Designing a minibinder against a LysR family transcriptional regulator

The surface this binder covers is mostly helical and nonpolar, a stretch of leucine, valine, alanine and methionine side chains with charged residues around it. It belongs to a LysR family transcriptional regulator from Actinomycetes, and the sequence may represent just one domain. The structures here are models, and the effects on binding are computed estimates that no experiment has tested.

Target: MNERELRTFVAIVEAGRMDRAATTLGYSQPAVSYQIKCLEQELGTRLFLRHPDGTELTKDGAMVLPAARAVLTLLDGIKEVATRDIRDPVGLRVSG

Starting binder: MEEEEEEEEEEEEEEEEEEEEEERRKRMFRKFEQWFEEEGPAAREYFEYVEQHGGGDGEEDVEAIKEALISFVLKFFVIFVKAMLKAN

The binder has 88 residues and two helices. Helix 2 makes most of the initial contacts, with its Phe77 lying against target Met1, Leu6, Ala67, Ala68 and Val71. Helix 1 contributes Phe32 and Phe47. Each trial mutates the best design so far, called the reference, and is compared with it.

Trial 1. What comes of reversing a charge on each helix with Arg44Glu/Glu63Arg? Prediction: affinity is about the same. Neither position holds a steady contact before or after, which may explain the tolerance. Binder Phe32 loses its contact with target Val71 at no evident cost. The starting design remains the reference.

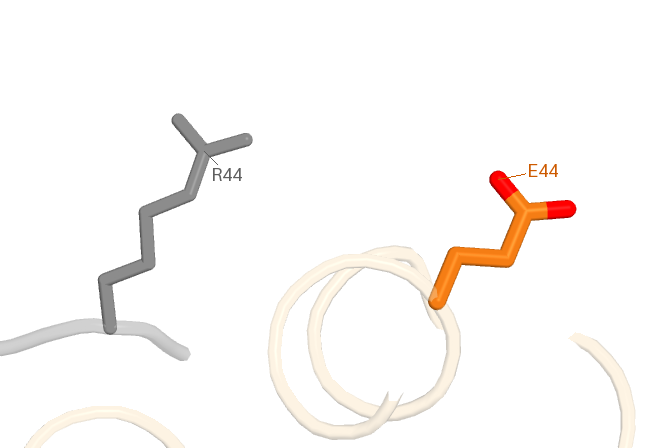
Arg44Glu, with no target residue near enough to draw; close-ups show old side chains in gray, new ones in orange and target residues in blue. Dashes in these pictures mark polar contacts in a single prediction; some don't hold up in repeat predictions, and the text doesn't count them.

Trial 2. How does helix 2 respond to Glu59Tyr/Ile70Val/Val81Pro? Prediction: the variant is expected to reduce affinity, and it cannot be placed reliably on the target. In the reference, binder Ile70 meets target Leu75, binder Val81 meets target Leu43, and Glu59 has no steady partner. Proline lacks the backbone NH that a helix uses for hydrogen bonding, making it a plausible culprit, though the mutations are not separated.

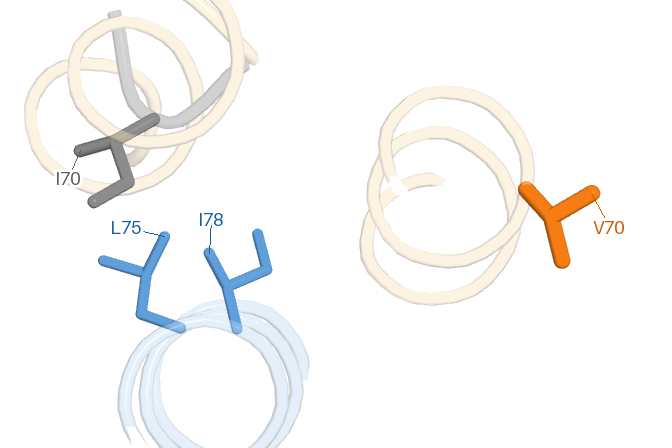
Ile70Val laid onto the earlier design's pose, beside target Leu75 and Ile78.

Trial 3. And Glu63Leu/Leu74Val/Lys82His, on the same helix? Prediction: affinity is lower, with no dependable binding arrangement. Binder Glu63 has no steady contact to lose, but binder Leu74 normally reaches target Met1, Asn2 and Leu75. Binder Lys82 rests on target Leu43 and hydrogen-bonds to the backbone of target Glu42. The shorter replacements may fall short of these partners.

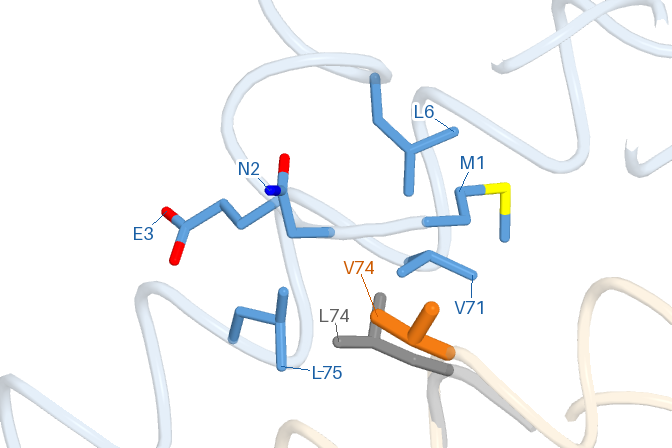
Leu74Val among target Met1, Asn2, Glu3, Leu6, Val71 and Leu75.

Trial 4. What follows from Glu48Gln/Leu69Asp/Leu85Tyr? Prediction: the set is predicted to destabilize the complex, whose geometry becomes uncertain. On helix 2, Leu69 ordinarily covers target Ile78, and Leu85 sits among target Thr45, Asp60 and Met63. Aspartate would bring charge to a nonpolar contact, and tyrosine might crowd its site. Glu48, on helix 1, has no regular partner.

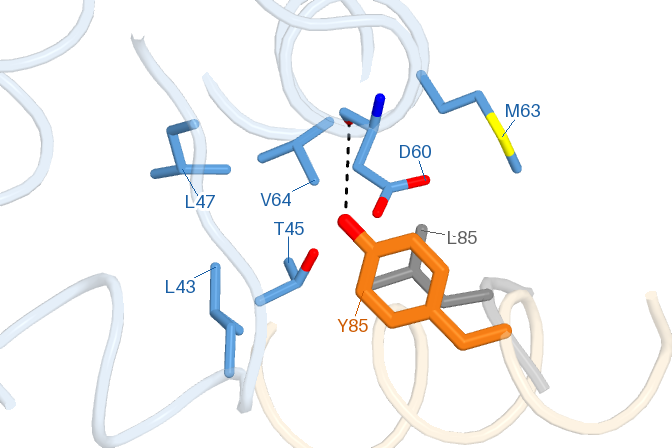
Leu85Tyr with target Leu43, Thr45, Leu47, Asp60, Met63 and Val64.

Trial 5. Where does Ile70Val/Leu85Asn leave the design? Prediction: it ranks worse, and the model finds no convincing placement. Valine removes a carbon from the side chain facing target Leu75, while asparagine puts a polar amide where leucine meets target Met63. Either could matter, since Ile70Val has appeared only alongside other mutations.

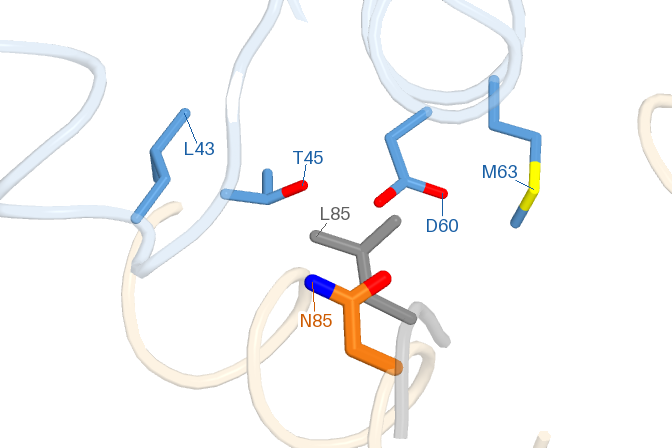
Leu85Asn near target Leu43, Thr45, Asp60 and Met63.

Trial 6. What about Trp35Tyr/Phe47Ala/Leu85Ala? Prediction: affinity is essentially unchanged. Binder position 35 loses a glancing contact with target Leu74, position 47 leaves target Val81, and Ala85 only grazes target Thr45 and Asp60. The binder shifts, bringing its Phe77 and Val81 onto target Val64, which may compensate. Leucine at 85 thus seems dispensable. The starting design stays the reference.

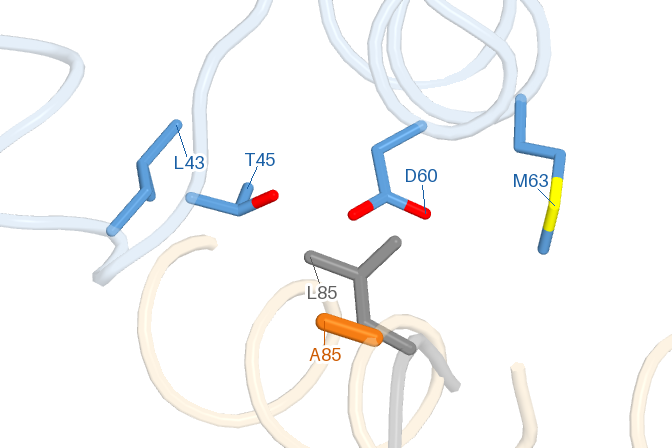
Leu85Ala near target Leu43, Thr45, Asp60 and Met63.

Trial 7. What does Lys66Arg/Leu69Gln/Leu74Glu do to helix 2? Prediction: it is expected to reduce affinity, leaving no trustworthy pose. Arginine keeps the charge of binder Lys66, which lies along target Ile78, Lys79 and Ala82. The other mutations put polar groups where leucines cover target Ile78 and Leu75. Shielding such groups from water is costly, a likely reason for the result.

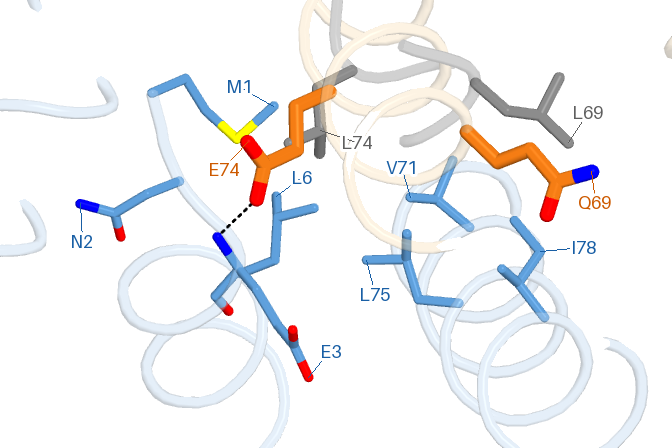
Leu74Glu and Leu69Gln, with target Met1, Asn2, Glu3, Leu6, Val71, Leu75 and Ile78.

Trial 8. How does Glu5Ile/Phe47Ala, on helix 1, compare? Prediction: it ranks level with the reference. Binder position 5 makes no steady contact in either form. Alanine at 47 again gives up target Val81, while binder Phe32 picks up target Ala67. The ring at 47 appears to contribute little in this design, and neither mutation is kept.

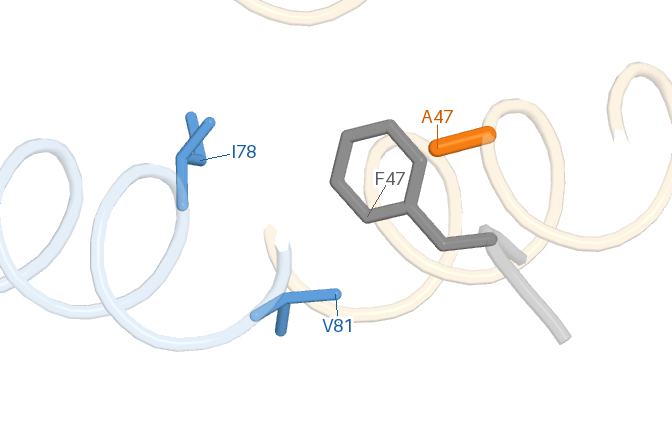
Phe47Ala opposite target Ile78 and Val81.

Trial 9. Suppose two helix 1 acids become amides, Glu39Gln/Glu51Gln? Prediction: no appreciable change in affinity. Binder position 39 still lacks a steady partner. As the pose shifts, position 51 trades a faint contact with target Pro89 for faint ones with target Val81 and Asp85. Neither amide finds a firm interaction, and the reference stands.

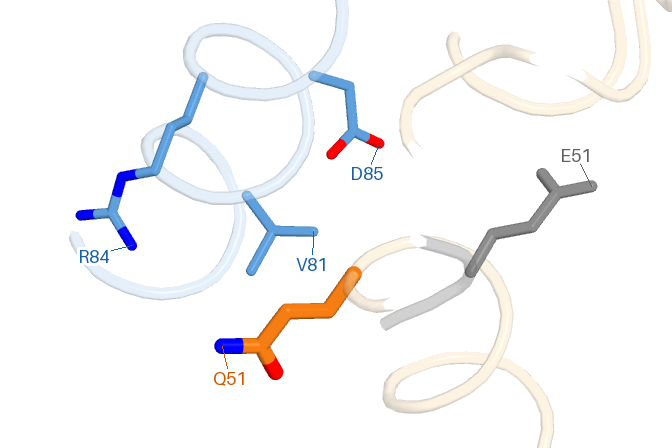
Glu51Gln with target Val81, Arg84 and Asp85, the old binder laid onto the new pose.

Trial 10. What happens near the end of helix 2 with Val81Ala/Met84Ile? Prediction: the complex is about as stable as before. Binder Ala81 contacts target Val64 instead of Leu43, and Ile84 takes over methionine's contact with target Met63. Both positions remain nonpolar and engaged, which probably explains the tolerance. The reference is unchanged.

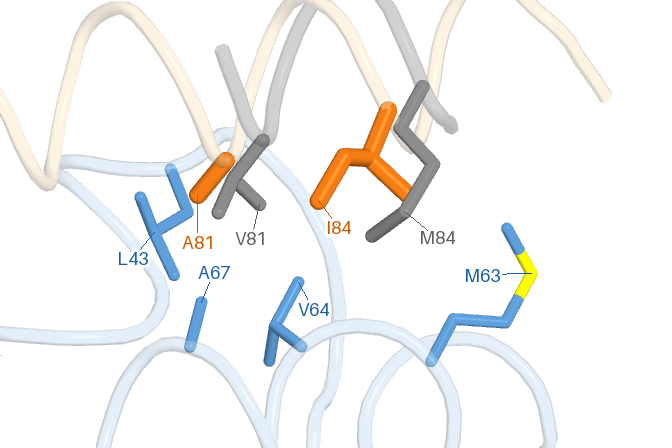
Val81Ala and Met84Ile with target Leu43, Met63, Val64 and Ala67.

Trial 11. And Val81Arg/Asn88Val, in the same region? Prediction: affinity is lower, and the binder's position is unresolved. In the reference, its Val81 touches target Leu43, and its Asn88, in the terminal loop, touches target Met63. A long, charged arginine may not fit where valine and alanine do, although the loop mutation could share responsibility.

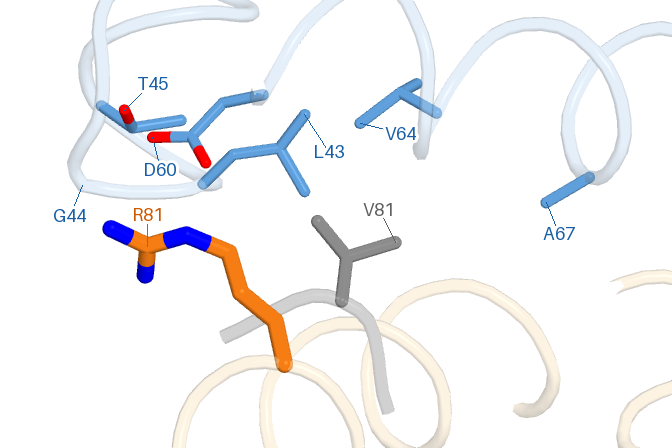
Val81Arg among target Leu43, Gly44, Thr45, Asp60, Val64 and Ala67.

Trial 12. What is the effect of Glu48Asp/Leu69Phe? Prediction: the variant ranks about the same. Binder Phe69 covers target Ile78 as leucine does, Asp48 has no steady partner, and binder Lys66 slips off target Lys79. Set beside the aspartate and glutamine variants, this suggests that nonpolar character matters more than exact shape at 69. The pair is not adopted.

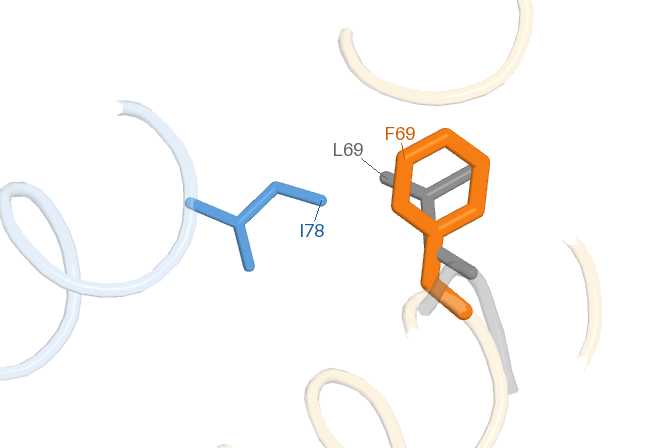
Leu69Phe beside target Ile78.

Trial 13. How does helix 1 take Glu39Val/Glu48Ala? Prediction: affinity holds roughly steady. Binder Val39 finds no lasting contact, Ala48 only brushes target Ile86, and binder Lys66 again loses target Lys79. Nonpolar side chains presumably offer little without a surface to cover. The starting design is still the reference.

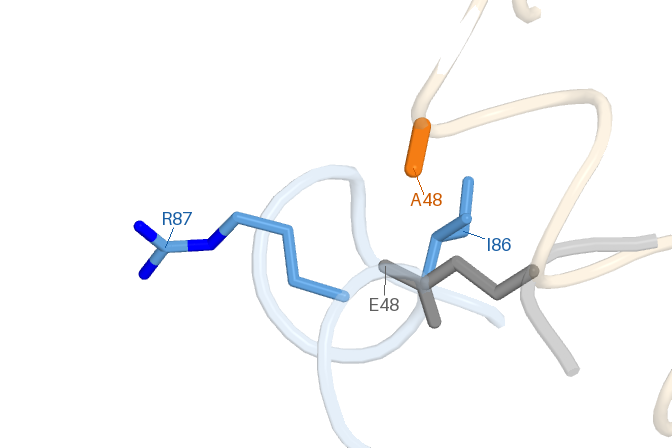
Glu48Ala near target Ile86 and Arg87, the old binder laid onto the new pose.

Trial 14. What of Gly40Arg/Glu51Arg, also on helix 1? Prediction: the pair is expected to enhance affinity greatly. Where glycine had no steady contact, binder Arg40 forms a salt bridge with target Glu80 and lies against target Val81. Binder Arg51 replaces a faint contact with target Pro89 by a hydrogen bond to the backbone of target Ala82 and packing against target Arg84. Binder Phe36, Arg44 and Val62 gain target Gly77, Val81 and Ala82, respectively, though binder Lys66 leaves target Ile78. Arginine's reach and charged tip seem to suit this end of the target helix, but neither mutation can be credited alone. This variant becomes the reference.

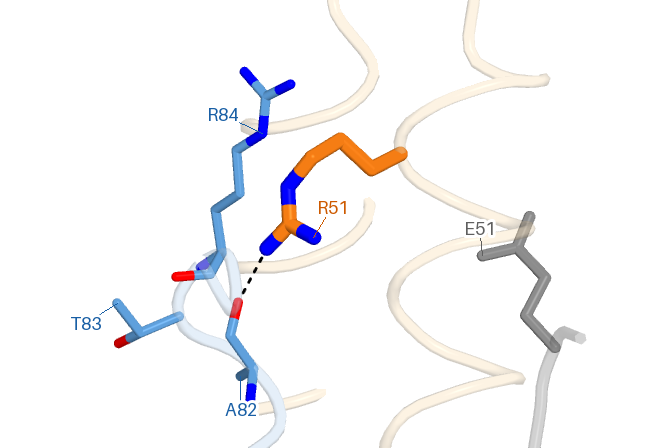
Glu51Arg with target Ala82, Thr83 and Arg84, the old binder laid onto the new pose.

Trial 15. With one mutation on each helix, how does Arg25Lys/Lys66Ala fare? Prediction: affinity is far lower. Binder Arg25 touches target Met63 in the new reference, but lysine does not. Ala66 merely skims target Ile78 and Ala82, where lysine lay along target Lys79 and Ala82. Binder Phe29 and Val81 also lose target Pro66 and Val64, while Ile70 gains target Ile78. Thinner packing at both ends of the interface may explain the drop.

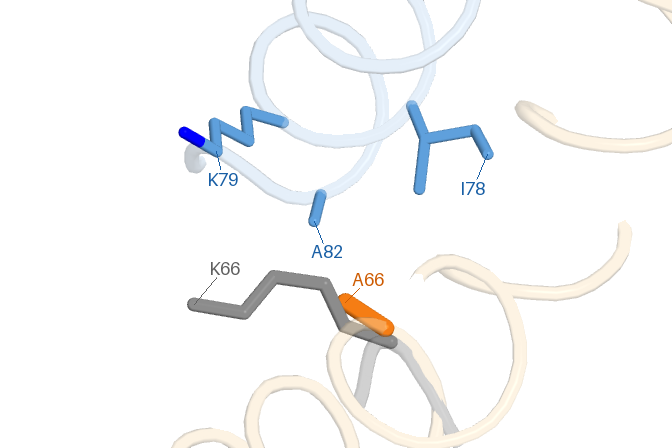
Lys66Ala facing target Ile78, Lys79 and Ala82.

Trial 16. What does Glu59Lys/Ile65Gln do early in helix 2? Prediction: it ranks worse. Neither position has a steady target contact before or after, and the only loss is distant, between binder Val81 and target Val64. The contacts offer no clear explanation.

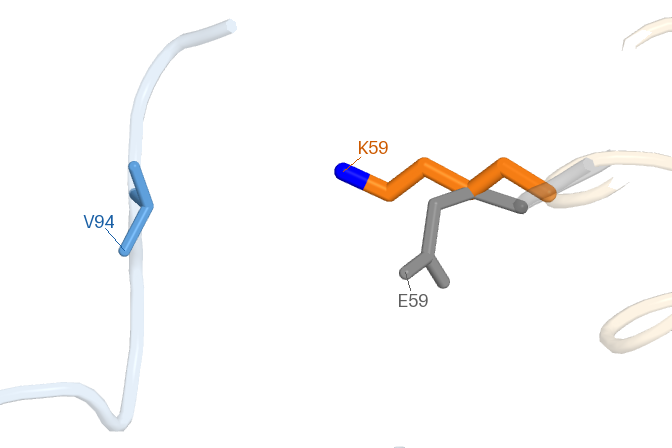
Glu59Lys with target Val94.

Trial 17. What results from Phe36Leu/Glu39Val/Val78Lys? Prediction: the set is predicted to stabilize the complex substantially. On helix 1, Leu36 covers target Ala70, Val71 and Leu74, where phenylalanine met Leu74 and Gly77. Binder Val39 now reaches target Leu74 too, a contact it lacked in trial 13, so its value may depend on its neighbors. On helix 2, Lys78 keeps valine's contact with target Met1, gives up Leu43, and replaces packing on target Glu42 with a salt bridge. Binder Phe32 moves from target Leu74 to Ala67, and binder Arg40 and Phe47 gain target Gly77 and Ile78. Binder Leu74 and Asn88 lose target Met1 and Met63. Closer nonpolar fit and charge pairing could both contribute, and all three mutations pass into the reference.

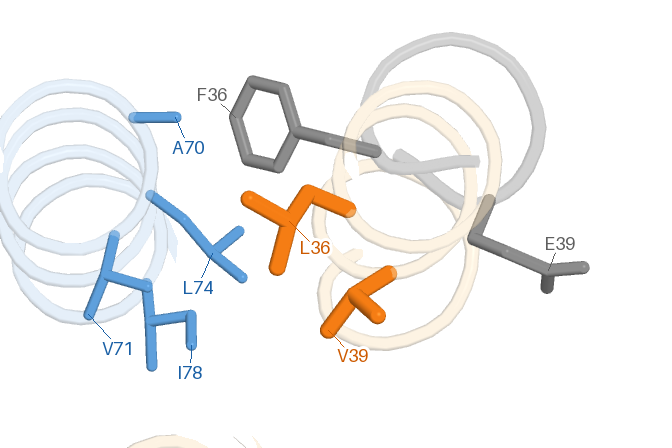
Phe36Leu and Glu39Val with target Ala70, Val71, Leu74 and Ile78, the old binder laid onto the new pose.

Trial 18. How does Glu33Met/Ala43Phe, on helix 1, turn out? Prediction: it is expected to reduce affinity sharply. Binder Met33 gains a contact with target Ala70, while Phe43, like alanine, hardly reaches target Val81. Binder Arg51 gains a hydrogen bond to the backbone of target Thr83 and Lys78 packs against target Glu42, but binder Phe32 and Phe80 both leave target Ala67. The added bulk may disturb how the helices sit, though the contacts hardly explain so large a loss.

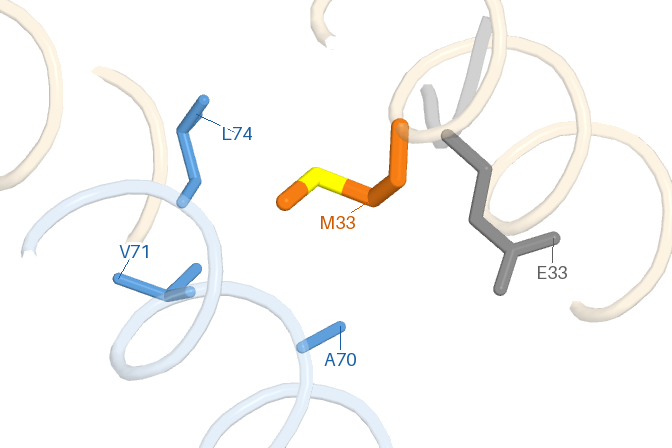
Glu33Met with target Ala70, Val71 and Leu74, the old binder laid onto the new pose.

Trial 19. What is the outcome of Arg44Leu/Glu59Lys/Lys66Ala? Prediction: the variant ranks far worse. Binder Leu44 retains the contact with target Val81, and position 59 trades a marginal contact with target Ala82 for one with Asp85. Ala66 again loses the packing along target Lys79 and Ala82. Binder Arg40 and Leu85 lose target Gly77 and Met63, and new contacts from binder Arg51, Ile70 and Lys78 apparently do not compensate. Lys66Ala and Glu59Lys each recur from earlier setbacks, so both are suspect, but neither is isolated.

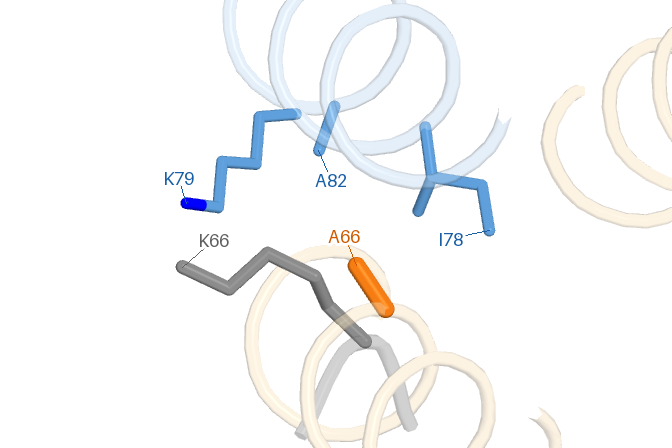
Lys66Ala alongside target Ile78, Lys79 and Ala82.

The best design is that of trial 17, carrying Phe36Leu/Glu39Val/Gly40Arg/Glu51Arg/Val78Lys. Its predicted affinity is far higher than that of the starting binder, and its interface is modeled with confidence.

Final binder: MEEEEEEEEEEEEEEEEEEEEEERRKRMFRKFEQWLEEVRPAAREYFEYVRQHGGGDGEEDVEAIKEALISFVLKFFKIFVKAMLKAN

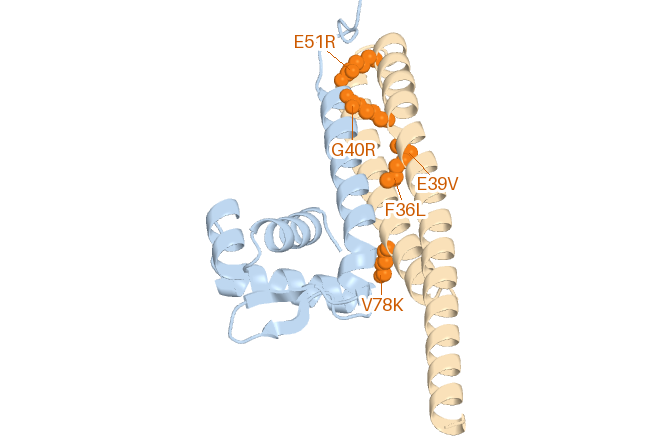
The whole final complex, with the target pale blue, the binder pale orange and side chains that differ from the start as orange spheres.

What, then, does this target want? The predictions favor nonpolar packing from both binder helices along the target helix from Met63 to Ala82. On binder helix 2, Leu69, Ile70, Val73, Leu74 and Phe77 cover target Val71, Leu74, Leu75 and Ile78, with a small nonpolar residue at binder 81 facing target Leu43 and Val64. On helix 1, Phe29, Phe32, Leu36 and Val39 cover the stretch from target Pro66 to Leu74.

Around this core, the models favor long, positively charged binder side chains: Arg40 for target Glu80, Lys78 for target Glu42, and Arg51 and Lys82 for the backbone at target Ala82 and Glu42. Binder Arg25 and Lys66 also appear worth keeping for their packing.

The predictions disfavor variants with polar residues at binder 69 or 74, valine at 70 or 74, proline or arginine at 81, tyrosine or asparagine at 85, alanine at 66, lysine at 59, or added bulk at 33 and 43. Because these mutations all come in combinations, each individual warning remains an inference.